Q: How can a small helical binder grip a surface made mostly of loops, where greasy and aromatic side chains lie among acidic ones and exposed backbone?

A: It has to cover the nonpolar parts without leaving polar groups stranded or pushing like charges together. The target here is a bacterial FdxN element excision controlling factor protein, and the binder has 67 residues. Every structure and binding outcome that follows is predicted, and none is measured.

Q: These are the starting sequences.

Target: MDTITQYRQQIKTVLENHARHVWDDRIQAQIIIDPERDHYQLVYVGWRDSKRCYGVILHLDIIDGKIWIQQDGTEIGTANELVELGVSKQDIVLGFDPPNLRHYTDFAIN

Binder: EPLYTLREARDLFIRYMAARNPTFRKLLAAFERGELSDDDLRALLEAYRRSGANNPKVAPFFRYRDQ

Computed backbone of the complex, before any changes:
Amino acid sequence: MDTITQYRQQIKTVLENHARHVWDDRIQAQIIIDPERDHYQLVYVGWRDSKRCYGVILHLDIIDGKIWIQQDGTEIGTANELVELGVSKQDIVLGFDPPNLRHYTDFAIN
Amino acid sequence: EPLYTLREARDLFIRYMAARNPTFRKLLAAFERGELSDDDLRALLEAYRRSGANNPKVAPFFRYRDQ
Repeated sequence: MDTITQYRQQIKTVLENHARHVWDDRIQAQIIIDPERDHYQLVYVGWRDSKRCYGVILHLDIIDGKIWIQQDGTEIGTANELVELGVSKQDIVLGFDPPNLRHYTDFAIN
Repeated sequence: EPLYTLREARDLFIRYMAARNPTFRKLLAAFERGELSDDDLRALLEAYRRSGANNPKVAPFFRYRDQ
């Protein structure tokens, strides 16, 4: 199995794990994927009384062989989850971080 | 914006994130060593706060600047 195929599976695993652990049954977690372009999202959809609970919680892309984390609404951070699954730190970019601050992390700048 | 308003939001959000996110702790340590400017810290806090905006667990931290 080549590296990109492994990364696609590992991204799906992370999304599925987070979707499984939604703590409020009034919120539905939806996984939305464009597999041809390697866009992967987890979206919350729901209503807590009169308050709308809607938005992208996770958005990951594969771009030029690297996983770009464009949105990470998790407390722990999905980059570390991907490393635990075997993704190289140098193949992860924190796309939501300001570019000039990325070099203070263990992940790739671009 | 007044410094103490940013400081109050910073302290609440920083404590929440530092307890939970190893990458955030690493960036905070760089700030504590003087490697990040106050503007860098503001940009960092906005980026992580924006990432949590749609998550009900973290969304309250976006409203702190209200008088």

Each design makes one mutation in the binder and is compared with the reference, the best design so far. What happens with asparagine 21 to methionine?

A: Predicted binding is essentially unchanged. The binder's Asn21, in the loop after helix 1, hydrogen bonds to the backbone of target Glu75. Methionine gives that up and only grazes target Ile76, Gly77 and Asn80. New contacts elsewhere, including binder Phe24 against target Leu94, may compensate. The starting design remains the reference.

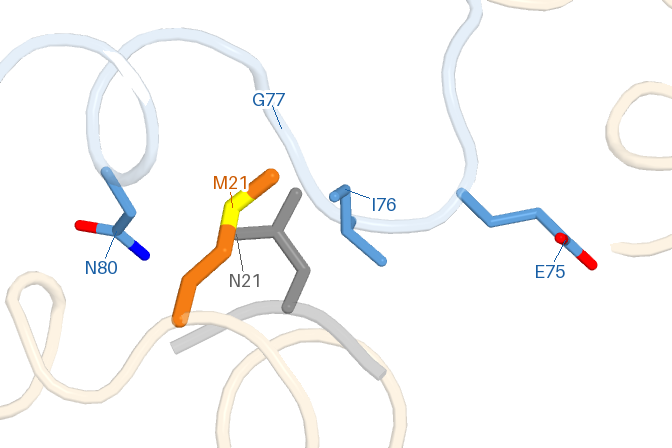
Asparagine 21 to methionine beside target Glu75, Ile76, Gly77 and Asn80, with the old side chain gray, the new one orange and the target's residues blue. In every panel, a dashed line is a polar contact in that particular model; the text goes by what most predictions agree on, which may be fewer bonds.

Q: What about serine 51 to leucine, in helix 3?

A: This is favored by the calculation and becomes the reference. Serine uses its backbone to hydrogen bond with target Gln71 and Gly73, whereas leucine lies against Gly73, Thr74 and Glu75. Helix 3 also gains contacts with target Phe96 and Pro98, though the binder loop after it loses some. A larger nonpolar side chain probably seats this helix better.

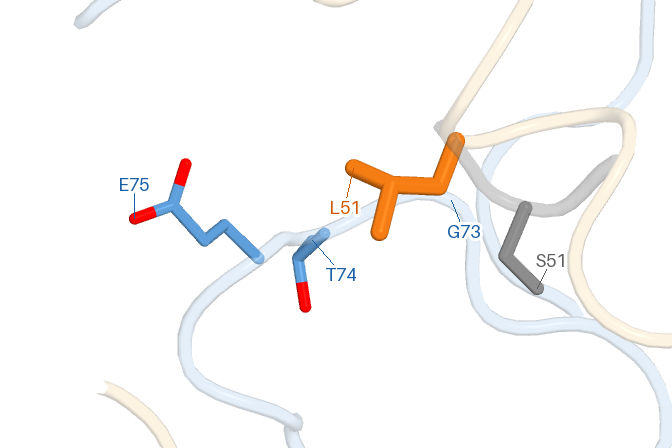
Serine 51 to leucine near target Gly73, Thr74 and Glu75, with the old binder laid onto the new pose.

Q: And arginine 10 to phenylalanine, in helix 1?

A: Predicted binding is improved, so Phe10 joins Leu51 in the reference. Neither side chain makes steady contact with the target. Other contacts shift, with binder Leu44 reaching target Pro98 and binder Met17 drawing away from target Glu75, but they do not explain the gain. An effect on the binder's own fold is possible.

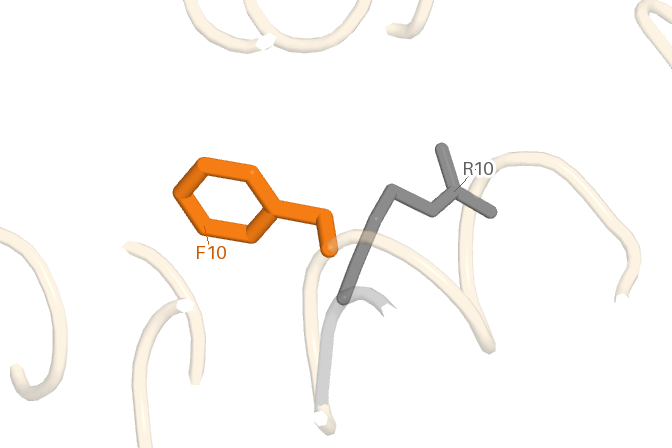
Arginine 10 to phenylalanine, with no target residue close enough to be drawn.

Q: How does aspartate 40 to tyrosine fare?

A: It is predicted to destabilize the complex, and Asp40 stays. In helix 3, the aspartate rests against target Leu101. Tyrosine keeps that contact and adds a hydrogen bond to target Asn100, yet further along the helix, binder Tyr48 loses its hydrogen bond to target Asp97. The ring may win its local contacts by disturbing the wider fit.

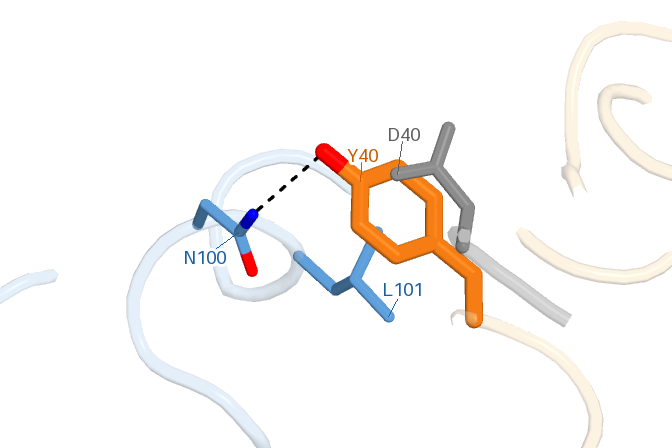
Aspartate 40 to tyrosine beside target Asn100 and Leu101.

Q: What does glutamate 35 to methionine do?

A: The calculation shows no real preference, so the reference stands. From the loop between helices 2 and 3, the binder's glutamate hydrogen bonds to target Tyr104. Methionine leans on that residue instead, and binder Leu27 gains a backbone hydrogen bond to it. Tyrosine has both a hydroxyl and a ring, which may be why either kind of partner serves.

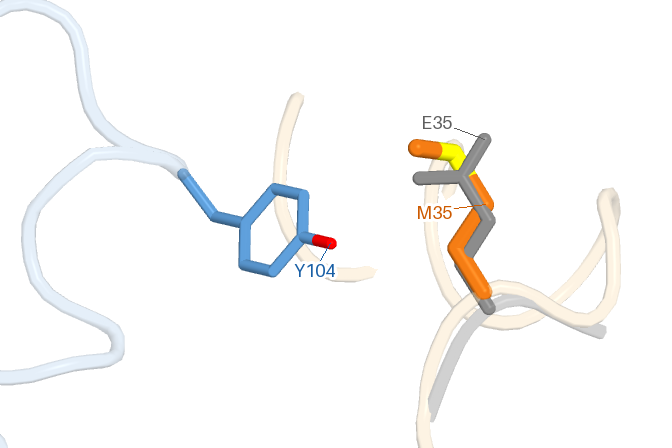
Glutamate 35 to methionine beside target Tyr104.

Q: Back in helix 1, what about methionine 17 to histidine?

A: Predicted binding is reduced, and Met17 is kept. The methionine only brushes target Glu75, and histidine has no steady target contact. So small a difference hardly accounts for the result. A flexible nonpolar chain may simply fit this part of the binder better than a polar ring does.

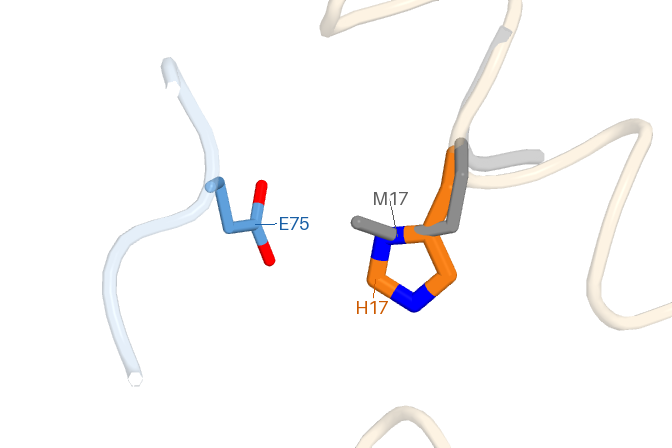
Methionine 17 to histidine near target Glu75.

Q: And threonine 23 to glutamine, near the start of helix 2?

A: This leaves predicted binding about where it is, and the reference with it. The binder's threonine hydrogen bonds to target Asn80 and sits against Phe107. The longer glutamine skims those and nearby target residues, including Leu94 and Phe96, without settling firmly on any. The hydrogen bond appears dispensable.

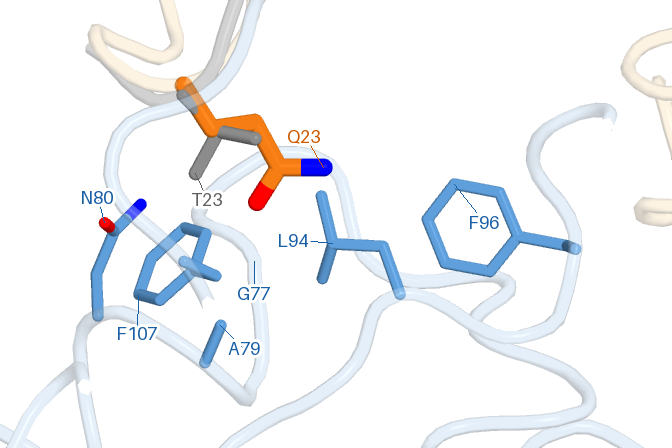
Threonine 23 to glutamine among target Gly77, Ala79, Asn80, Leu94, Phe96 and Phe107.

Q: What if the mutation is threonine 23 to isoleucine?

A: Predicted binding is again unchanged, and Thr23 stays. Isoleucine trades the bond to target Asn80 for nonpolar contact with Leu94 and Phe96, while still meeting Phe107. That chemistry suits the patch, but binder Tyr16 and Asn21 lose some contact with target Glu75 and Ile76, perhaps cancelling the benefit.

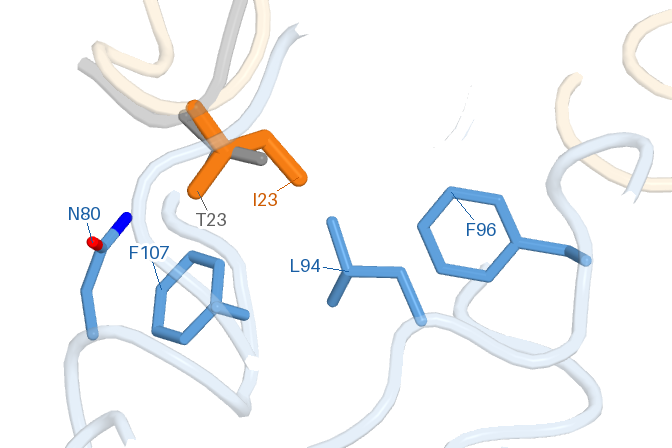
Threonine 23 to isoleucine among target Asn80, Leu94, Phe96 and Phe107.

Q: What comes of leucine 44 to lysine, in helix 3?

A: It is neither favored nor disfavored, and is not carried forward. The binder's leucine covers target Pro98 and Leu101. Lysine lets go of Pro98, stays against Leu101 and forms a salt bridge with target Asp97, which meanwhile loses its hydrogen bond to binder Tyr48. The new charge pair seems only to replace what it displaces.

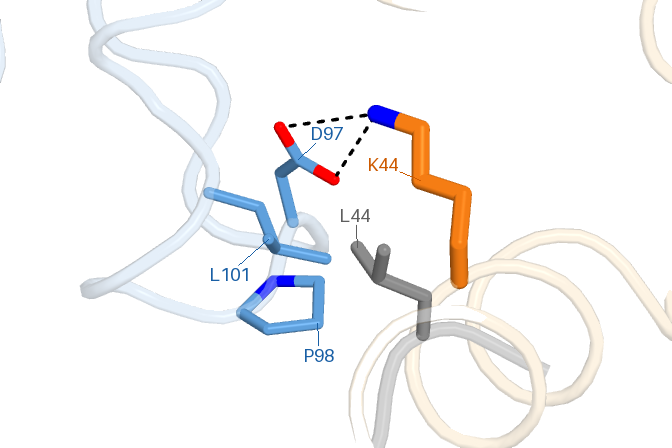
Leucine 44 to lysine beside target Asp97, Pro98 and Leu101.

Q: How about asparagine 21 to glutamate?

A: Predicted binding is sharply reduced, so Asn21 remains. In the current reference it touches target Ile76 and hydrogen bonds to target Asn80. Glutamate keeps only the Ile76 contact, and binder Tyr16 and Arg20 lose their bonds to target Glu75. Since uncharged methionine is tolerated here in the starting design, the likely trouble is a negative charge placed close to Glu75.

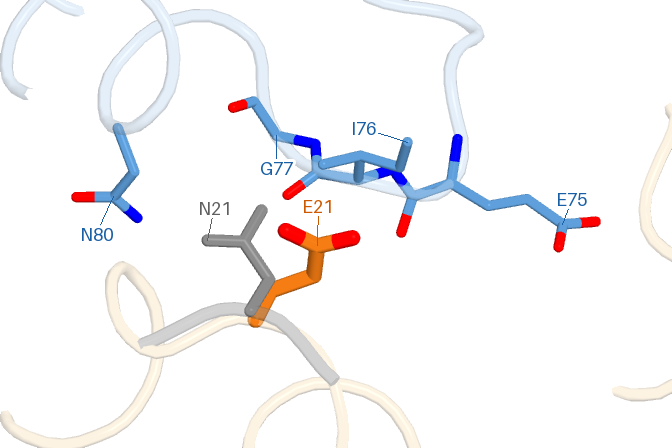
Asparagine 21 to glutamate beside target Glu75, Ile76, Gly77 and Asn80.

Q: And next door in helix 1, arginine 20 to glutamine?

A: The modelled complex is about as stable as before, and the reference holds. The binder's arginine forms a salt bridge with target Glu75, while glutamine merely rests against it. That bridge evidently adds little by itself, perhaps because water competes well for charges at a protein's surface.

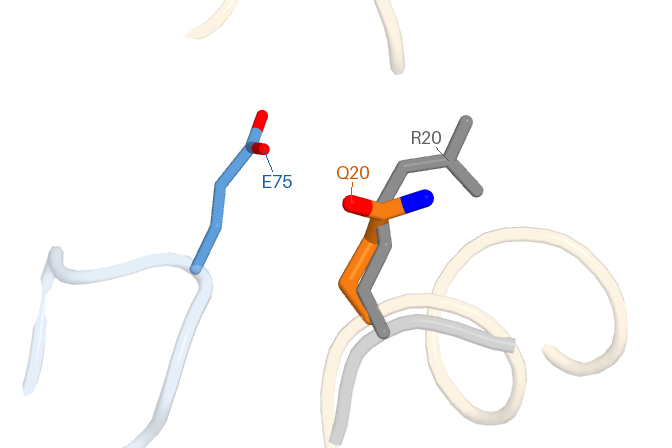
Arginine 20 to glutamine beside target Glu75.

Q: What happens with lysine 26 to tyrosine, in helix 2?

A: The calculation strongly disfavors it, and Lys26 is retained. Lysine lays its chain along target Tyr104 and Thr105 and forms a salt bridge with Asp106. Tyrosine preserves the contacts with Tyr104 and Thr105 but cannot supply the charge. Losing the bridge is a plausible cause, although the bulk of the ring could also contribute.

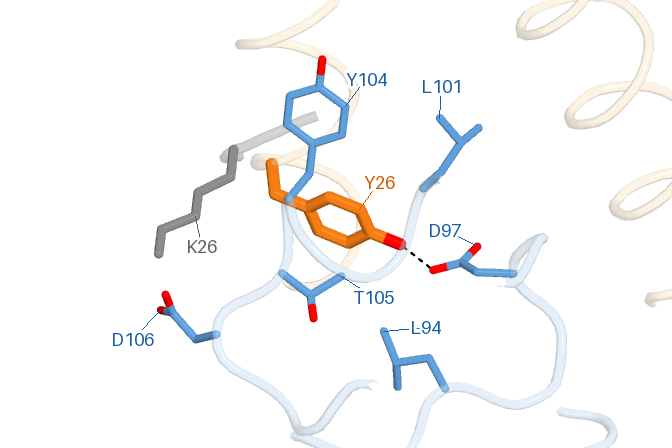
Lysine 26 to tyrosine near target Tyr104, Thr105 and Asp106, with Leu94, Asp97 and Leu101 also drawn.

Q: What about tyrosine 16 to histidine?

A: There is no clear change in predicted binding, so Tyr16 stays. From helix 1, the tyrosine lies against target Glu75 and hydrogen bonds to it, whereas the shorter histidine scarcely reaches it. As with binder Arg20, a single link to Glu75 seems expendable, possibly because others remain.

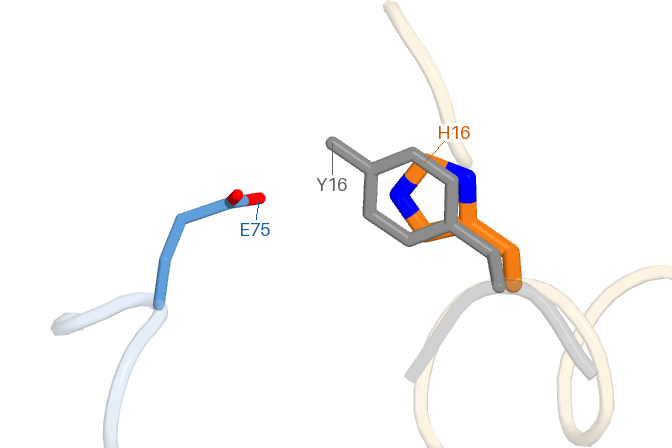
Tyrosine 16 to histidine near target Glu75.

Q: And alanine 30 to isoleucine, in helix 2?

A: This mutation is predicted to destabilize the complex and is dropped. Both side chains touch target Tyr104, but with isoleucine, binder Glu35 loses its hydrogen bond to that residue. Methionine at position 35 gives up the same bond without penalty, so crowding of Tyr104 by the branched side chain is the likelier explanation.

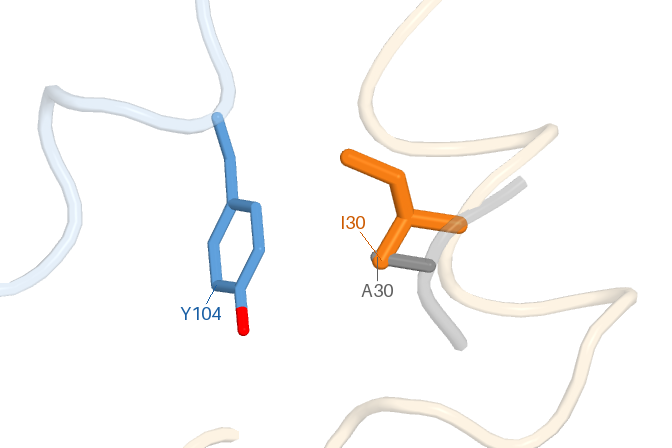
Alanine 30 to isoleucine beside target Tyr104.

Q: What is the effect of arginine 50 to glutamine?

A: Predicted binding is unchanged, as is the reference. This helix 3 residue hydrogen bonds to target Gln71 through its own backbone, and glutamine does the same. A bond made by the main chain can survive a change of side chain, which probably explains the tolerance.

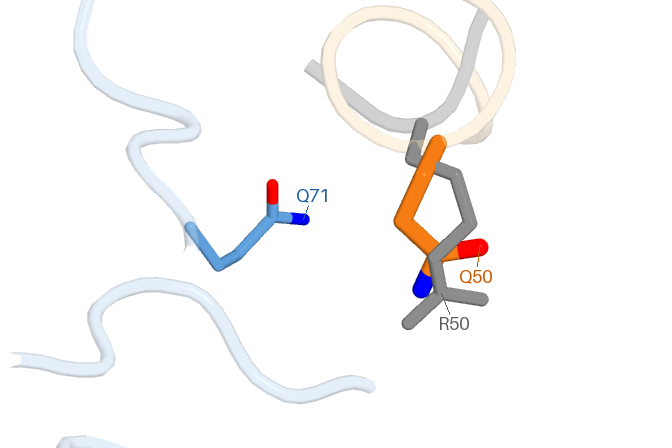
Arginine 50 to glutamine beside target Gln71.

Q: And leucine 51 to methionine?

A: The calculation rates the two about equally, and Leu51 is kept. In the current reference, leucine nestles against target Gln71, Asp72 and Phe96. Methionine holds only Phe96, and binder Arg50 loses its backbone bond to Gln71. Given that leucine is favored over serine, a sizeable nonpolar side chain seems to matter more than its exact shape.

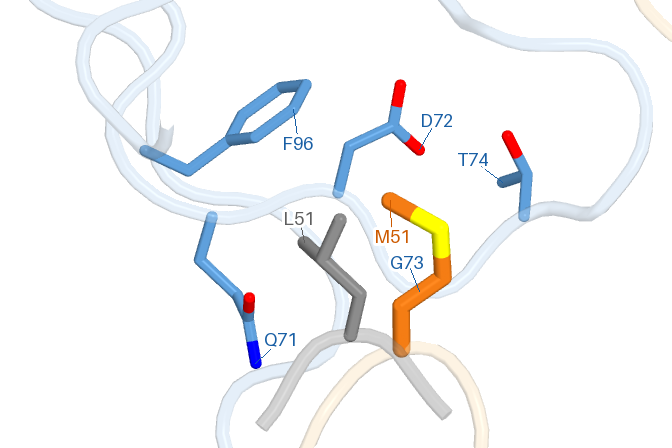
Leucine 51 to methionine among target Gln71, Asp72, Gly73, Thr74 and Phe96.

Q: What about threonine 23 to alanine?

A: Predicted binding holds steady, and the reference keeps its threonine. Alanine cannot hydrogen bond to target Asn80, but it still touches target Phe107. With glutamine and isoleucine also tolerated, this binder position appears to depend little on size or polarity.

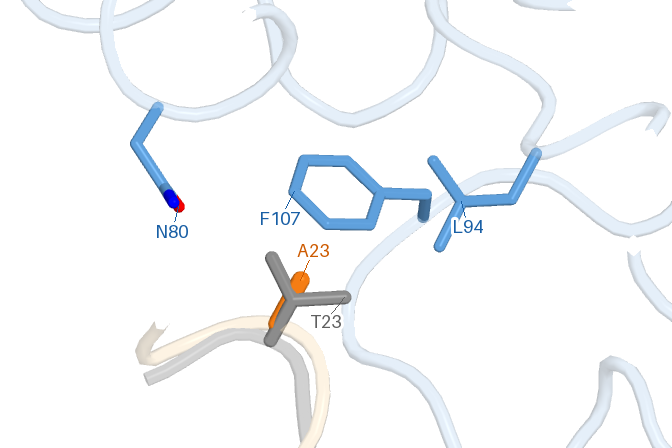
Threonine 23 to alanine near target Asn80, Leu94 and Phe107.

Q: How does glycine 52 to tyrosine fare, in helix 3?

A: It is predicted to stabilize the complex and becomes the reference. The binder's glycine makes no steady target contact. Tyrosine lies over target Gly73 and hydrogen bonds to the backbone of Thr74, while binder Met17 settles against target Glu75. Having no side chain, Gly73 leaves backbone exposed, which probably suits a flat ring with a polar tip.

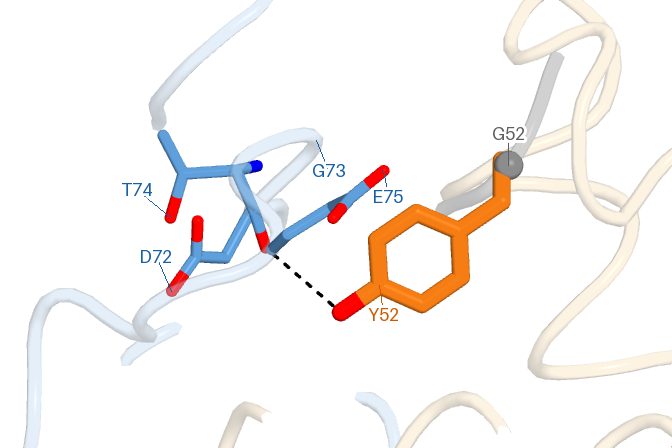
Glycine 52 to tyrosine beside target Asp72, Gly73, Thr74 and Glu75.

Q: Which design is best overall?

A: That one, which combines serine 51 to leucine, arginine 10 to phenylalanine and glycine 52 to tyrosine. Its predicted binding is much improved over the start, and its interface is modelled with confidence.

Final binder: EPLYTLREAFDLFIRYMAARNPTFRKLLAAFERGELSDDDLRALLEAYRRLYANNPKVAPFFRYRDQ

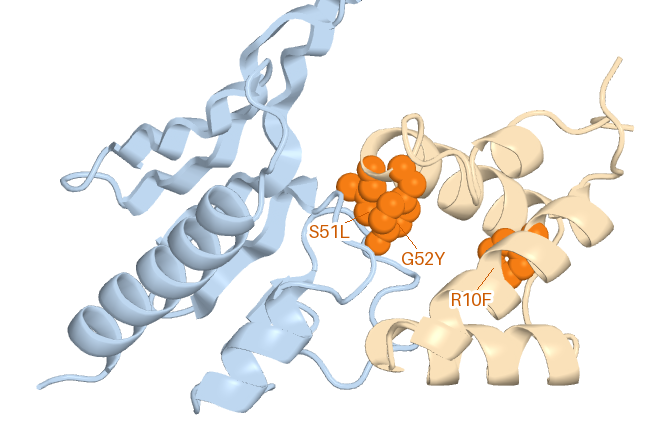
The whole final complex, with the target pale blue, the binder pale orange and the side chains that differ from the start as orange spheres.

Q: So what does this target want from a binder?

A: The predictions favor a binder whose helix 3 covers the target's loop from Gln71 to Thr74 and nearby Phe96, with leucine or methionine at position 51 and tyrosine at 52. Binder Leu44 and Tyr48 extend that surface over target Phe96 to Leu101. On helix 2, they favor lysine at 26, facing target Asp106, and a small residue at 30, where it joins binder Leu27, Glu35 and Leu36 around target Tyr104. Near target Glu75, binder position 21 is best uncharged. Phenylalanine at 10 and methionine at 17 are also preferred, for reasons the contacts leave unclear.

Binder positions 16, 20, 23, 35, 44 and 50 each tolerate the single mutations tried. What the predictions advise against is an acid at 21, tyrosine in place of Lys26, histidine at 17, and added bulk at 30 or 40, even where it brings a new hydrogen bond.